# An antibody Fv on the acidic loops of a MoaF-like domain

The starting design was an antibody Fv whose heavy chain (HC) and light chain (LC) sat across the strands and loops of a MoaF-like domain-containing protein from Acetobacteroides. Every structure and binding outcome described here came from computational prediction, not from experiment.

Target sequence: MKVLHLLIGVVLVGTISCQQQKKGEDRIVVTSEESSDSTRVIGKRLRLTYPEYTVFESFKSDSTITWTSVNIDGEREEGSESISYFLVEDNIHFVGWITANGDVVSQVLDTKGMKVYTVVSKPSGVNKSVKRKGEVLSGTIKFLK

Starting Fv: VH: QVQLQQSGPELVRPGASVKMSCKASGYTSTDYFMHWVKQRPGQALEWIGMIKPSNDKVTLNQKFRGKATLNVDKSSNTAYMQLSSLTSEDSAVYYCARSSRRKKYWGQGTTLTVSS VL: DIQMTQSPASLSASVGETVTITCRASENMIIPLTWYQQKQGKSPQLLVYNIKFRQEGVPSRFSGSGSGTQFSLKINSLQPEDFGGYFCQHLFGSSNTFGGGTKLEVK

The predicted pose of the binder on its target:
């Protein structure tokens, strides 16, 4: 009788020290979209197309993303976030984070339907009797190289 | 409803400066930019720049640096554009425009004529 | 800066026809692209923002599409009110360029 022992070693190297630099110019290079392996987002760069925003998210690890957004005025913003990541199903990724200014972001990536659903909850300001305001965004996903 | 009312036509000589206005009325947020756009007769629109009322942040098209100056008076909800060192190339209709989520509001345009 | 080449510059069509107007960017970029309608003597009106999203109140016969360097505005079954000027716009940071425009005239 032969017994095969499979040892799964996990090497976690988490160094979250520097913001991933964009090329710093006023353009984003468009590349061919990757059509393989739709079940994995970690290590990938995604384009999320919403009605009012285009957002590029780079999943550096299951705990860190970097992002760049462009709104309808052409205003660019960027950041790096510590995330909570949960694989709900093979194609359903749940991602959450809190920005420096207190916005709570909850995002679902459906990599089979190539759809994204995001709720942004903003602080209510100084009046504590007013509930937080939520904005719901839905859009499409494209994988980038 | 947001409305943008621009100042009236201007007739000026070369070398002068002109200041035109764009007054916003109705409900407005300070989180959105006011844009300025140039259109010569029979020609395409040309973006001059934008100003964000909440923090006075200005972004200009490089072509208009040194030509156009953008300001906002938040108390009167009025944006201003000054054009300096006018030449005949500056004769055009100038529009202000404001984005608000999925809507864009345009002023009626200000006609500038630079005549020797 | 990115150059936007819009074509055709002029187009004659009849009510009920389907027309397509194109804008081509000088570089492959994923950028916001907006379409406007402008009637003679009037200020522009937003039709489509961020490539494919119609502004509220814009009829469904207008549709935007494209990626990379090629972007299109399609108008199905032209109506009398659709004749006029059309412009695309690329807006990203301090880079902002309008297409040269298309005059859509009744035949």

Residues are numbered sequentially along each chain, not by an antibody scheme. Binder residues carry HC or LC, and unprefixed residues belong to the target.

Both chains converged on the target's turn from V70 to R76. HC H35 and HC S99 hydrogen-bonded to D73, HC F33 lay against D73 and E75, and HC K52 formed a salt bridge with E75. LC L91 and LC F92 packed along the same stretch, while LC G93 made a backbone hydrogen bond with G74.

A neighbouring patch surrounded P51, which was covered by LC Y49 and LC F53. LC N50 hydrogen-bonded to T54 and to the backbone of Y50 and Y53. From CDR-H3, HC R102 paired with E52 and HC R101 with E135.

Each candidate carried one mutation and was compared with the parent, meaning the best design up to that point.

## The edge of CDR-L1 and the CDR-H3 arginines

The first candidate, LC E27Y, replaced a CDR-L1 glutamate that had no lasting contact with the target. The mutation was predicted to be neutral, and the parent stayed. The pose moved and LC K52 came against T49, but the tyrosine found no partner of its own, which probably explains why trading a charge for a ring mattered so little.

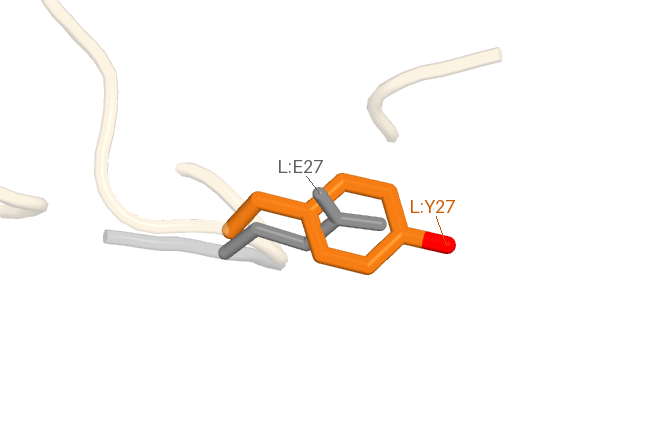
LC E27Y, with the old binder laid onto the new pose and no target residue near enough to draw; in the close-ups, old side chains are gray, new ones orange and target residues blue. These views use one predicted model apiece and draw its polar contacts as dashes; the text follows the consensus of the predictions, so the two can differ.

HC R101F changed the arginine that formed the salt bridge with E135. This was predicted to be tolerated, though with no gain to carry forward. The phenylalanine rested against E52, and HC R102 lost its salt bridge to that residue. Meanwhile HC Y32 gained a hydrogen bond to E52, and HC F33 a backbone hydrogen bond to D73. The new contacts may have offset the lost ones, or these ion pairs may have contributed little to begin with.

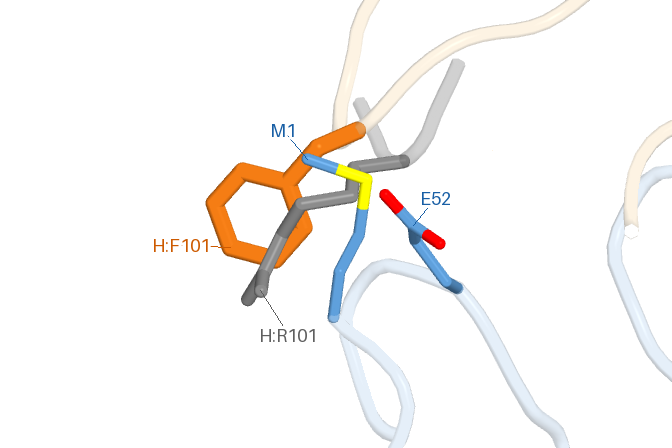
HC R101F beside the target's M1 and E52, with the old binder laid onto the new pose.

## The D73 turn and the P51 patch

In CDR-L3, LC N96Q lengthened an asparagine that made no consistent target contact. The modelled interaction got stronger, and this candidate became the parent. Glutamine offers the same amide one methylene farther out, and that reach apparently let it hydrogen-bond to the backbone of D73.

Other contacts changed with it. HC M50 packed against D73, HC K57 formed a salt bridge with E75, and LC N28 bonded to the backbone of V30, while HC R102 lost its backbone hydrogen bond to E52. The benefit may therefore have come from a better seating of the whole turn as well as from the glutamine's own bond.

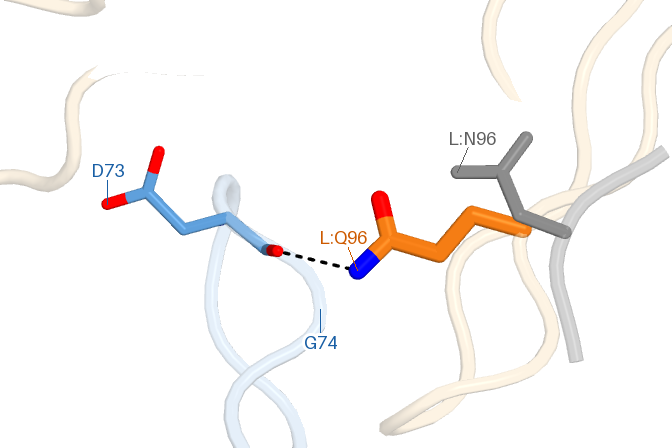
LC N96Q next to the target's D73 and G74.

LC F53Y added a hydroxyl to the CDR-L2 ring that lay over T49, Y50 and P51. Predicted affinity was essentially unchanged, so the phenylalanine remained. The tyrosine still covered Y50 and P51 and now hydrogen-bonded to the backbone of T49. A hydroxyl must give up water to make such a bond, so the exchange may have been about even.

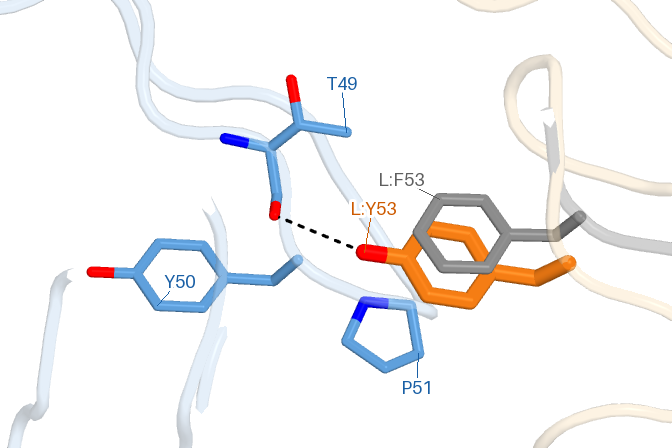
LC F53Y against the target's T49, Y50 and P51.

Next came HC K52I, at the CDR-H2 lysine paired with E75. It was predicted to be severely damaging and was dropped. The model could not place the binder reliably, leaving no new contacts to interpret. A short, branched hydrocarbon cannot balance a carboxylate, and the likely lesson was that E75 needed this lysine even with HC K57 nearby.

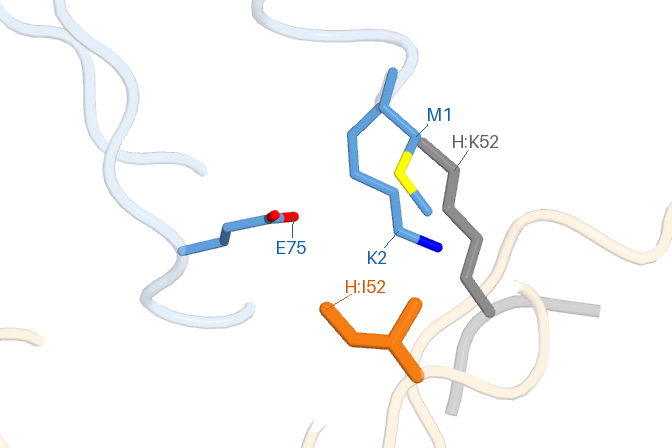
HC K52I, shown with the target's E75, M1 and K2.

LC Q96Y exchanged the glutamine bonded to the D73 backbone for an aromatic residue. Predicted affinity was far lower, and the glutamine stayed. Here too, no trustworthy binding geometry emerged. Taken together, the variants suggested a narrow fit: asparagine was too short, glutamine reached the turn, and a rigid tyrosine ring probably crowded it.

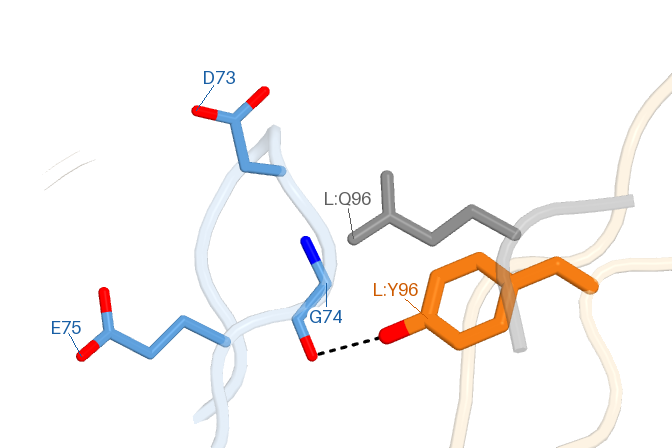
LC Q96Y near the target's D73, G74 and E75.

## CDR-L1 and CDR-H1 on either side of the turn

LC I31G removed a CDR-L1 side chain that only grazed T54 and V70. The mutation was predicted to be beneficial and was carried into the parent. The glycine itself merely skimmed R47, T54 and V70, but the Fv settled differently. LC P32 now packed against N71, LC L91 met I72, and the framework residue LC S67 hydrogen-bonded to K142. The bonds from HC S99 to D73 and from LC N28 to V30 disappeared. The gain thus seemed indirect, with glycine's small size or backbone freedom allowing other residues to approach.

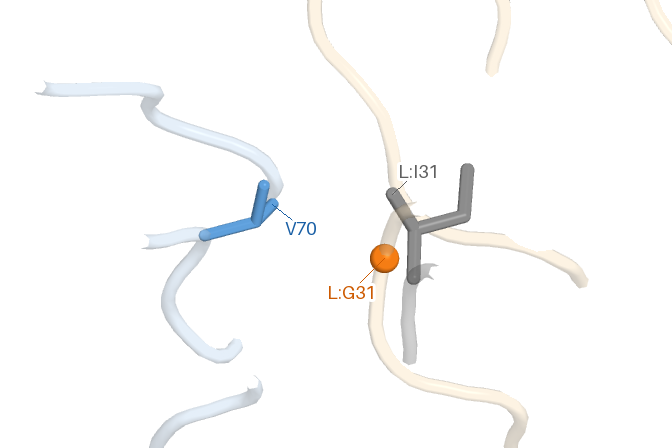
LC I31G beside the target's V70.

On the other side, HC Y32N replaced a CDR-H1 tyrosine in faint contact with E52, I72 and D73. The result was predicted to be neutral, and the parent was unchanged. The asparagine held no regular contact, so the ring's light touch had probably been worth little.

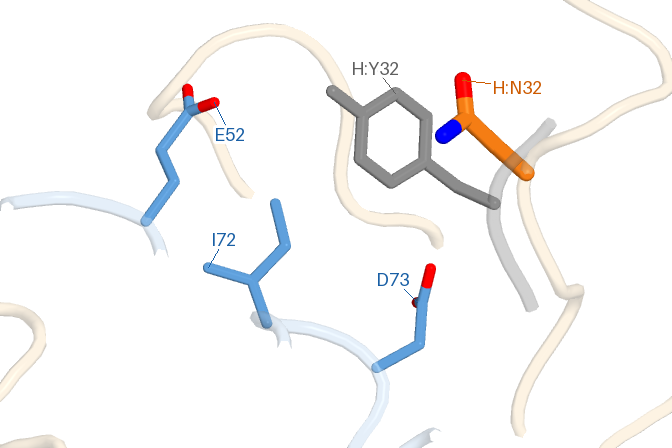
HC Y32N with the target's E52, I72 and D73.

LC G31K put a long, charged side chain where glycine had skimmed R47, T54 and V70. It was predicted to weaken binding and was set aside. The lysine found no stable partner, and the pose shifted. HC S99 regained its bond to D73, but the contacts of LC P32 with N71, LC L91 with I72 and LC S67 with K142 were all lost. The side chain appeared to undo the seating that glycine had allowed.

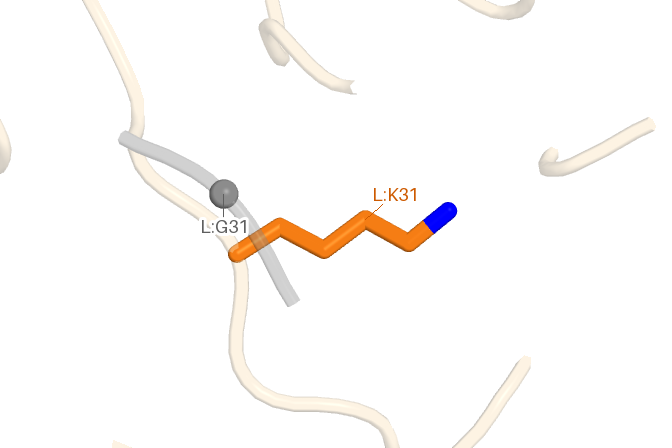
LC G31K, with the old binder laid onto the new pose and no target residue within drawing range.

LC G31Y tried an aromatic ring in place of the same lightly touching glycine. The modelled interaction got weaker, so glycine was retained. The tyrosine did pack against I28, F56 and V70, and the HC S99 bond to D73 returned, but LC S67 lost K142 and LC L91 lost I72. Better packing at the mutated site evidently did not make up for the changes elsewhere.

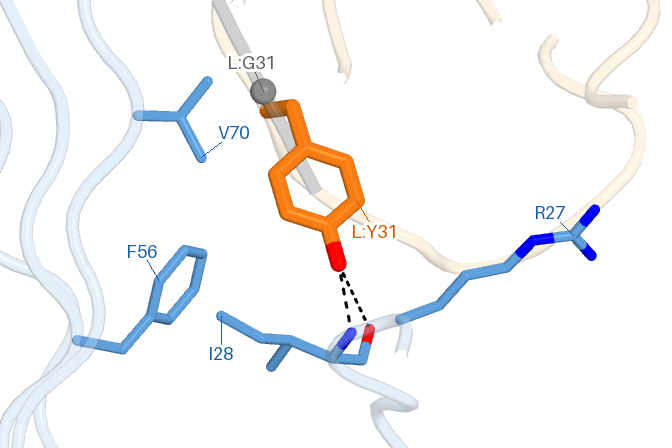
LC G31Y among the target's R27, I28, F56 and V70, with the old binder laid onto the new pose.

With LC G31S, the glycine near R47, T54 and V70 received only a small polar side chain. This was predicted to be strongly deleterious and was not kept. The serine just brushed V70, the pose moved, and LC P32 lost N71 as HC S99 recovered D73. Those contacts did not explain so large a drop. Since serine fared worse than lysine or tyrosine, bulk alone could not be the cause, and the loop may have needed a backbone shape that glycine adopts more easily.

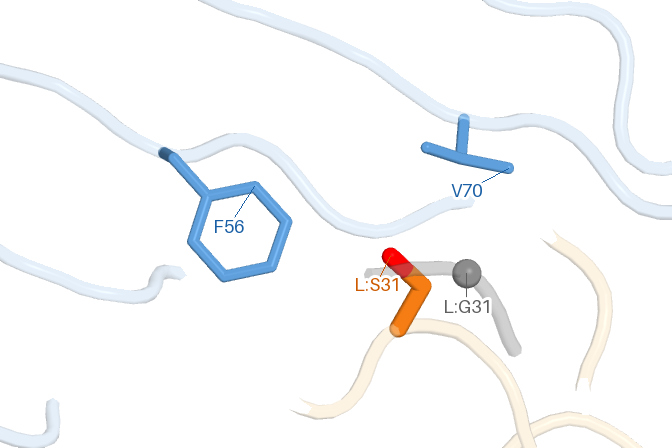
LC G31S near the target's F56 and V70.

HC Y32Q offered a longer amide in place of the tyrosine bordering E52, I72 and D73. It was predicted to be tolerated without improving on the parent, which stayed. Like asparagine, glutamine made no persistent contact, supporting the idea that little depended on this side chain.

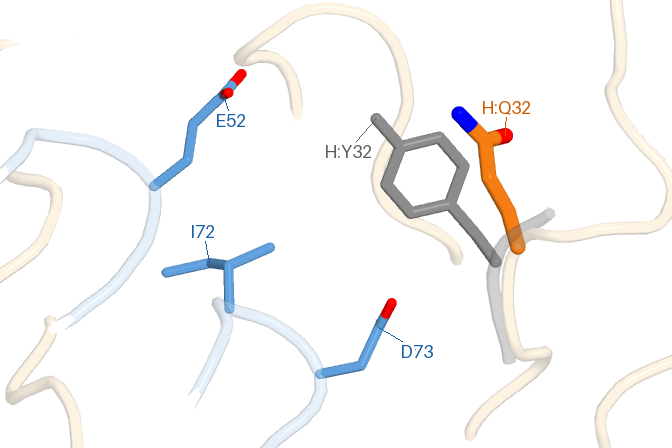
HC Y32Q alongside the target's E52, I72 and D73.

## The E52 loop and the margins of the site

LC Y49K changed a framework tyrosine that packed against P51. The mutation was predicted to be advantageous, and the candidate became the parent. The lysine preserved the P51 contact and added a salt bridge with E52. Its two parts probably suited this loop well: the methylenes could lie against the proline while the amino group met the adjacent carboxylate.

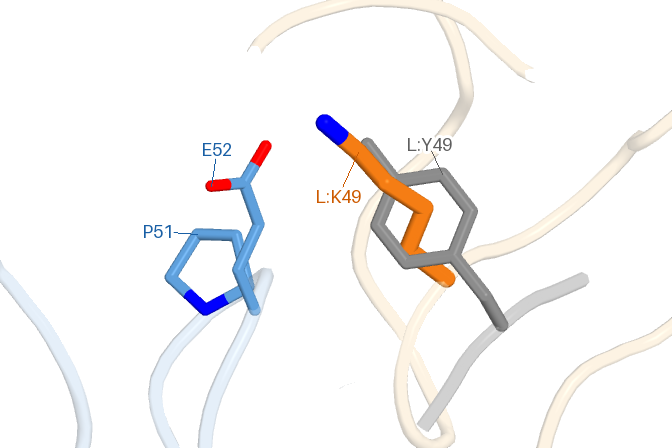
LC Y49K at the target's P51 and E52.

HC D31S removed a CDR-H1 negative charge that was in marginal contact with D73. Predicted affinity stayed about level, and the aspartate was kept. The serine made no sustained contact. Removing an acid near another acid can relieve repulsion, but this one was probably too peripheral to matter.

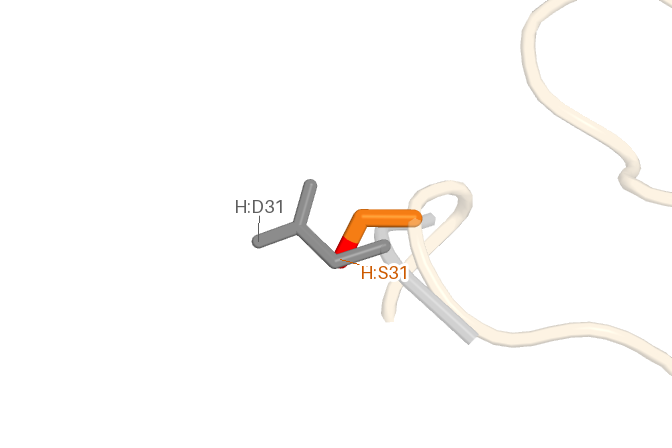
HC D31S, with no target residue close enough to be drawn.

LC G31R placed an arginine at the glycine that, in this parent, lightly touched T54 and V70. It was predicted to weaken binding sharply, and the parent stood. The arginine only grazed T54, and LC P32 again lost N71. That loss hardly accounted for the size of the effect, but the result agreed with the preference for glycine over every other residue tried here.

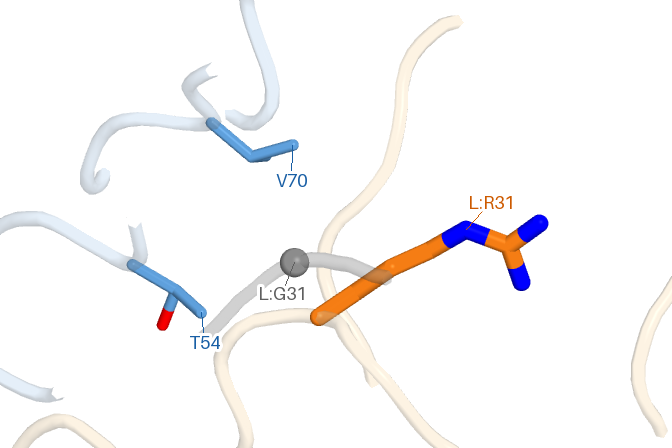
LC G31R beside the target's T54 and V70.

## The interface as a whole

The best design overall combined LC N96Q, LC I31G and LC Y49K. Its predicted binding was far stronger than that of the starting Fv, and its interface was modelled with confidence.

Final Fv: VH: QVQLQQSGPELVRPGASVKMSCKASGYTSTDYFMHWVKQRPGQALEWIGMIKPSNDKVTLNQKFRGKATLNVDKSSNTAYMQLSSLTSEDSAVYYCARSSRRKKYWGQGTTLTVSS VL: DIQMTQSPASLSASVGETVTITCRASENMIGPLTWYQQKQGKSPQLLVKNIKFRQEGVPSRFSGSGSGTQFSLKINSLQPEDFGGYFCQHLFGSSQTFGGGTKLEVK

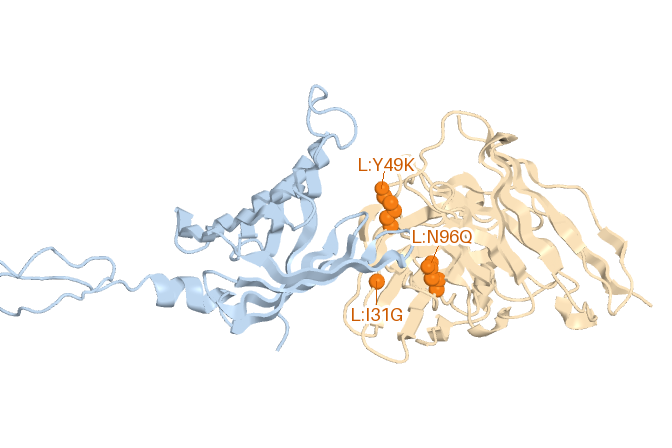
The whole final complex, with the target pale blue, the binder pale orange and the side chains that differ from the start shown as orange spheres.

The predictions favored a binder centred on the turn from I72 to E75. E75 called for positive charge, supplied by HC K52 and HC K57. The D73 backbone suited an amide with glutamine's reach at LC position 96. HC F33, HC H35 and HC M50 enclosed D73, while LC P32, LC L91 and LC F92 packed along V70 to I72, although none of these was tested by mutation.

At P51 and E52, the predictions favored lysine at LC position 49, combining packing with charge pairing, beside either phenylalanine or tyrosine at LC position 53. At LC position 31 they favored glycine, apparently for how it let the rest of the Fv sit. LC position 27 and HC positions 31, 32 and 101 accepted the substitutions tried without a predicted gain.

The changes to avoid, according to the model, were a hydrophobic replacement for HC K52, a bulky ring at LC position 96, and a side chain at LC position 31, even one that made new contacts of its own.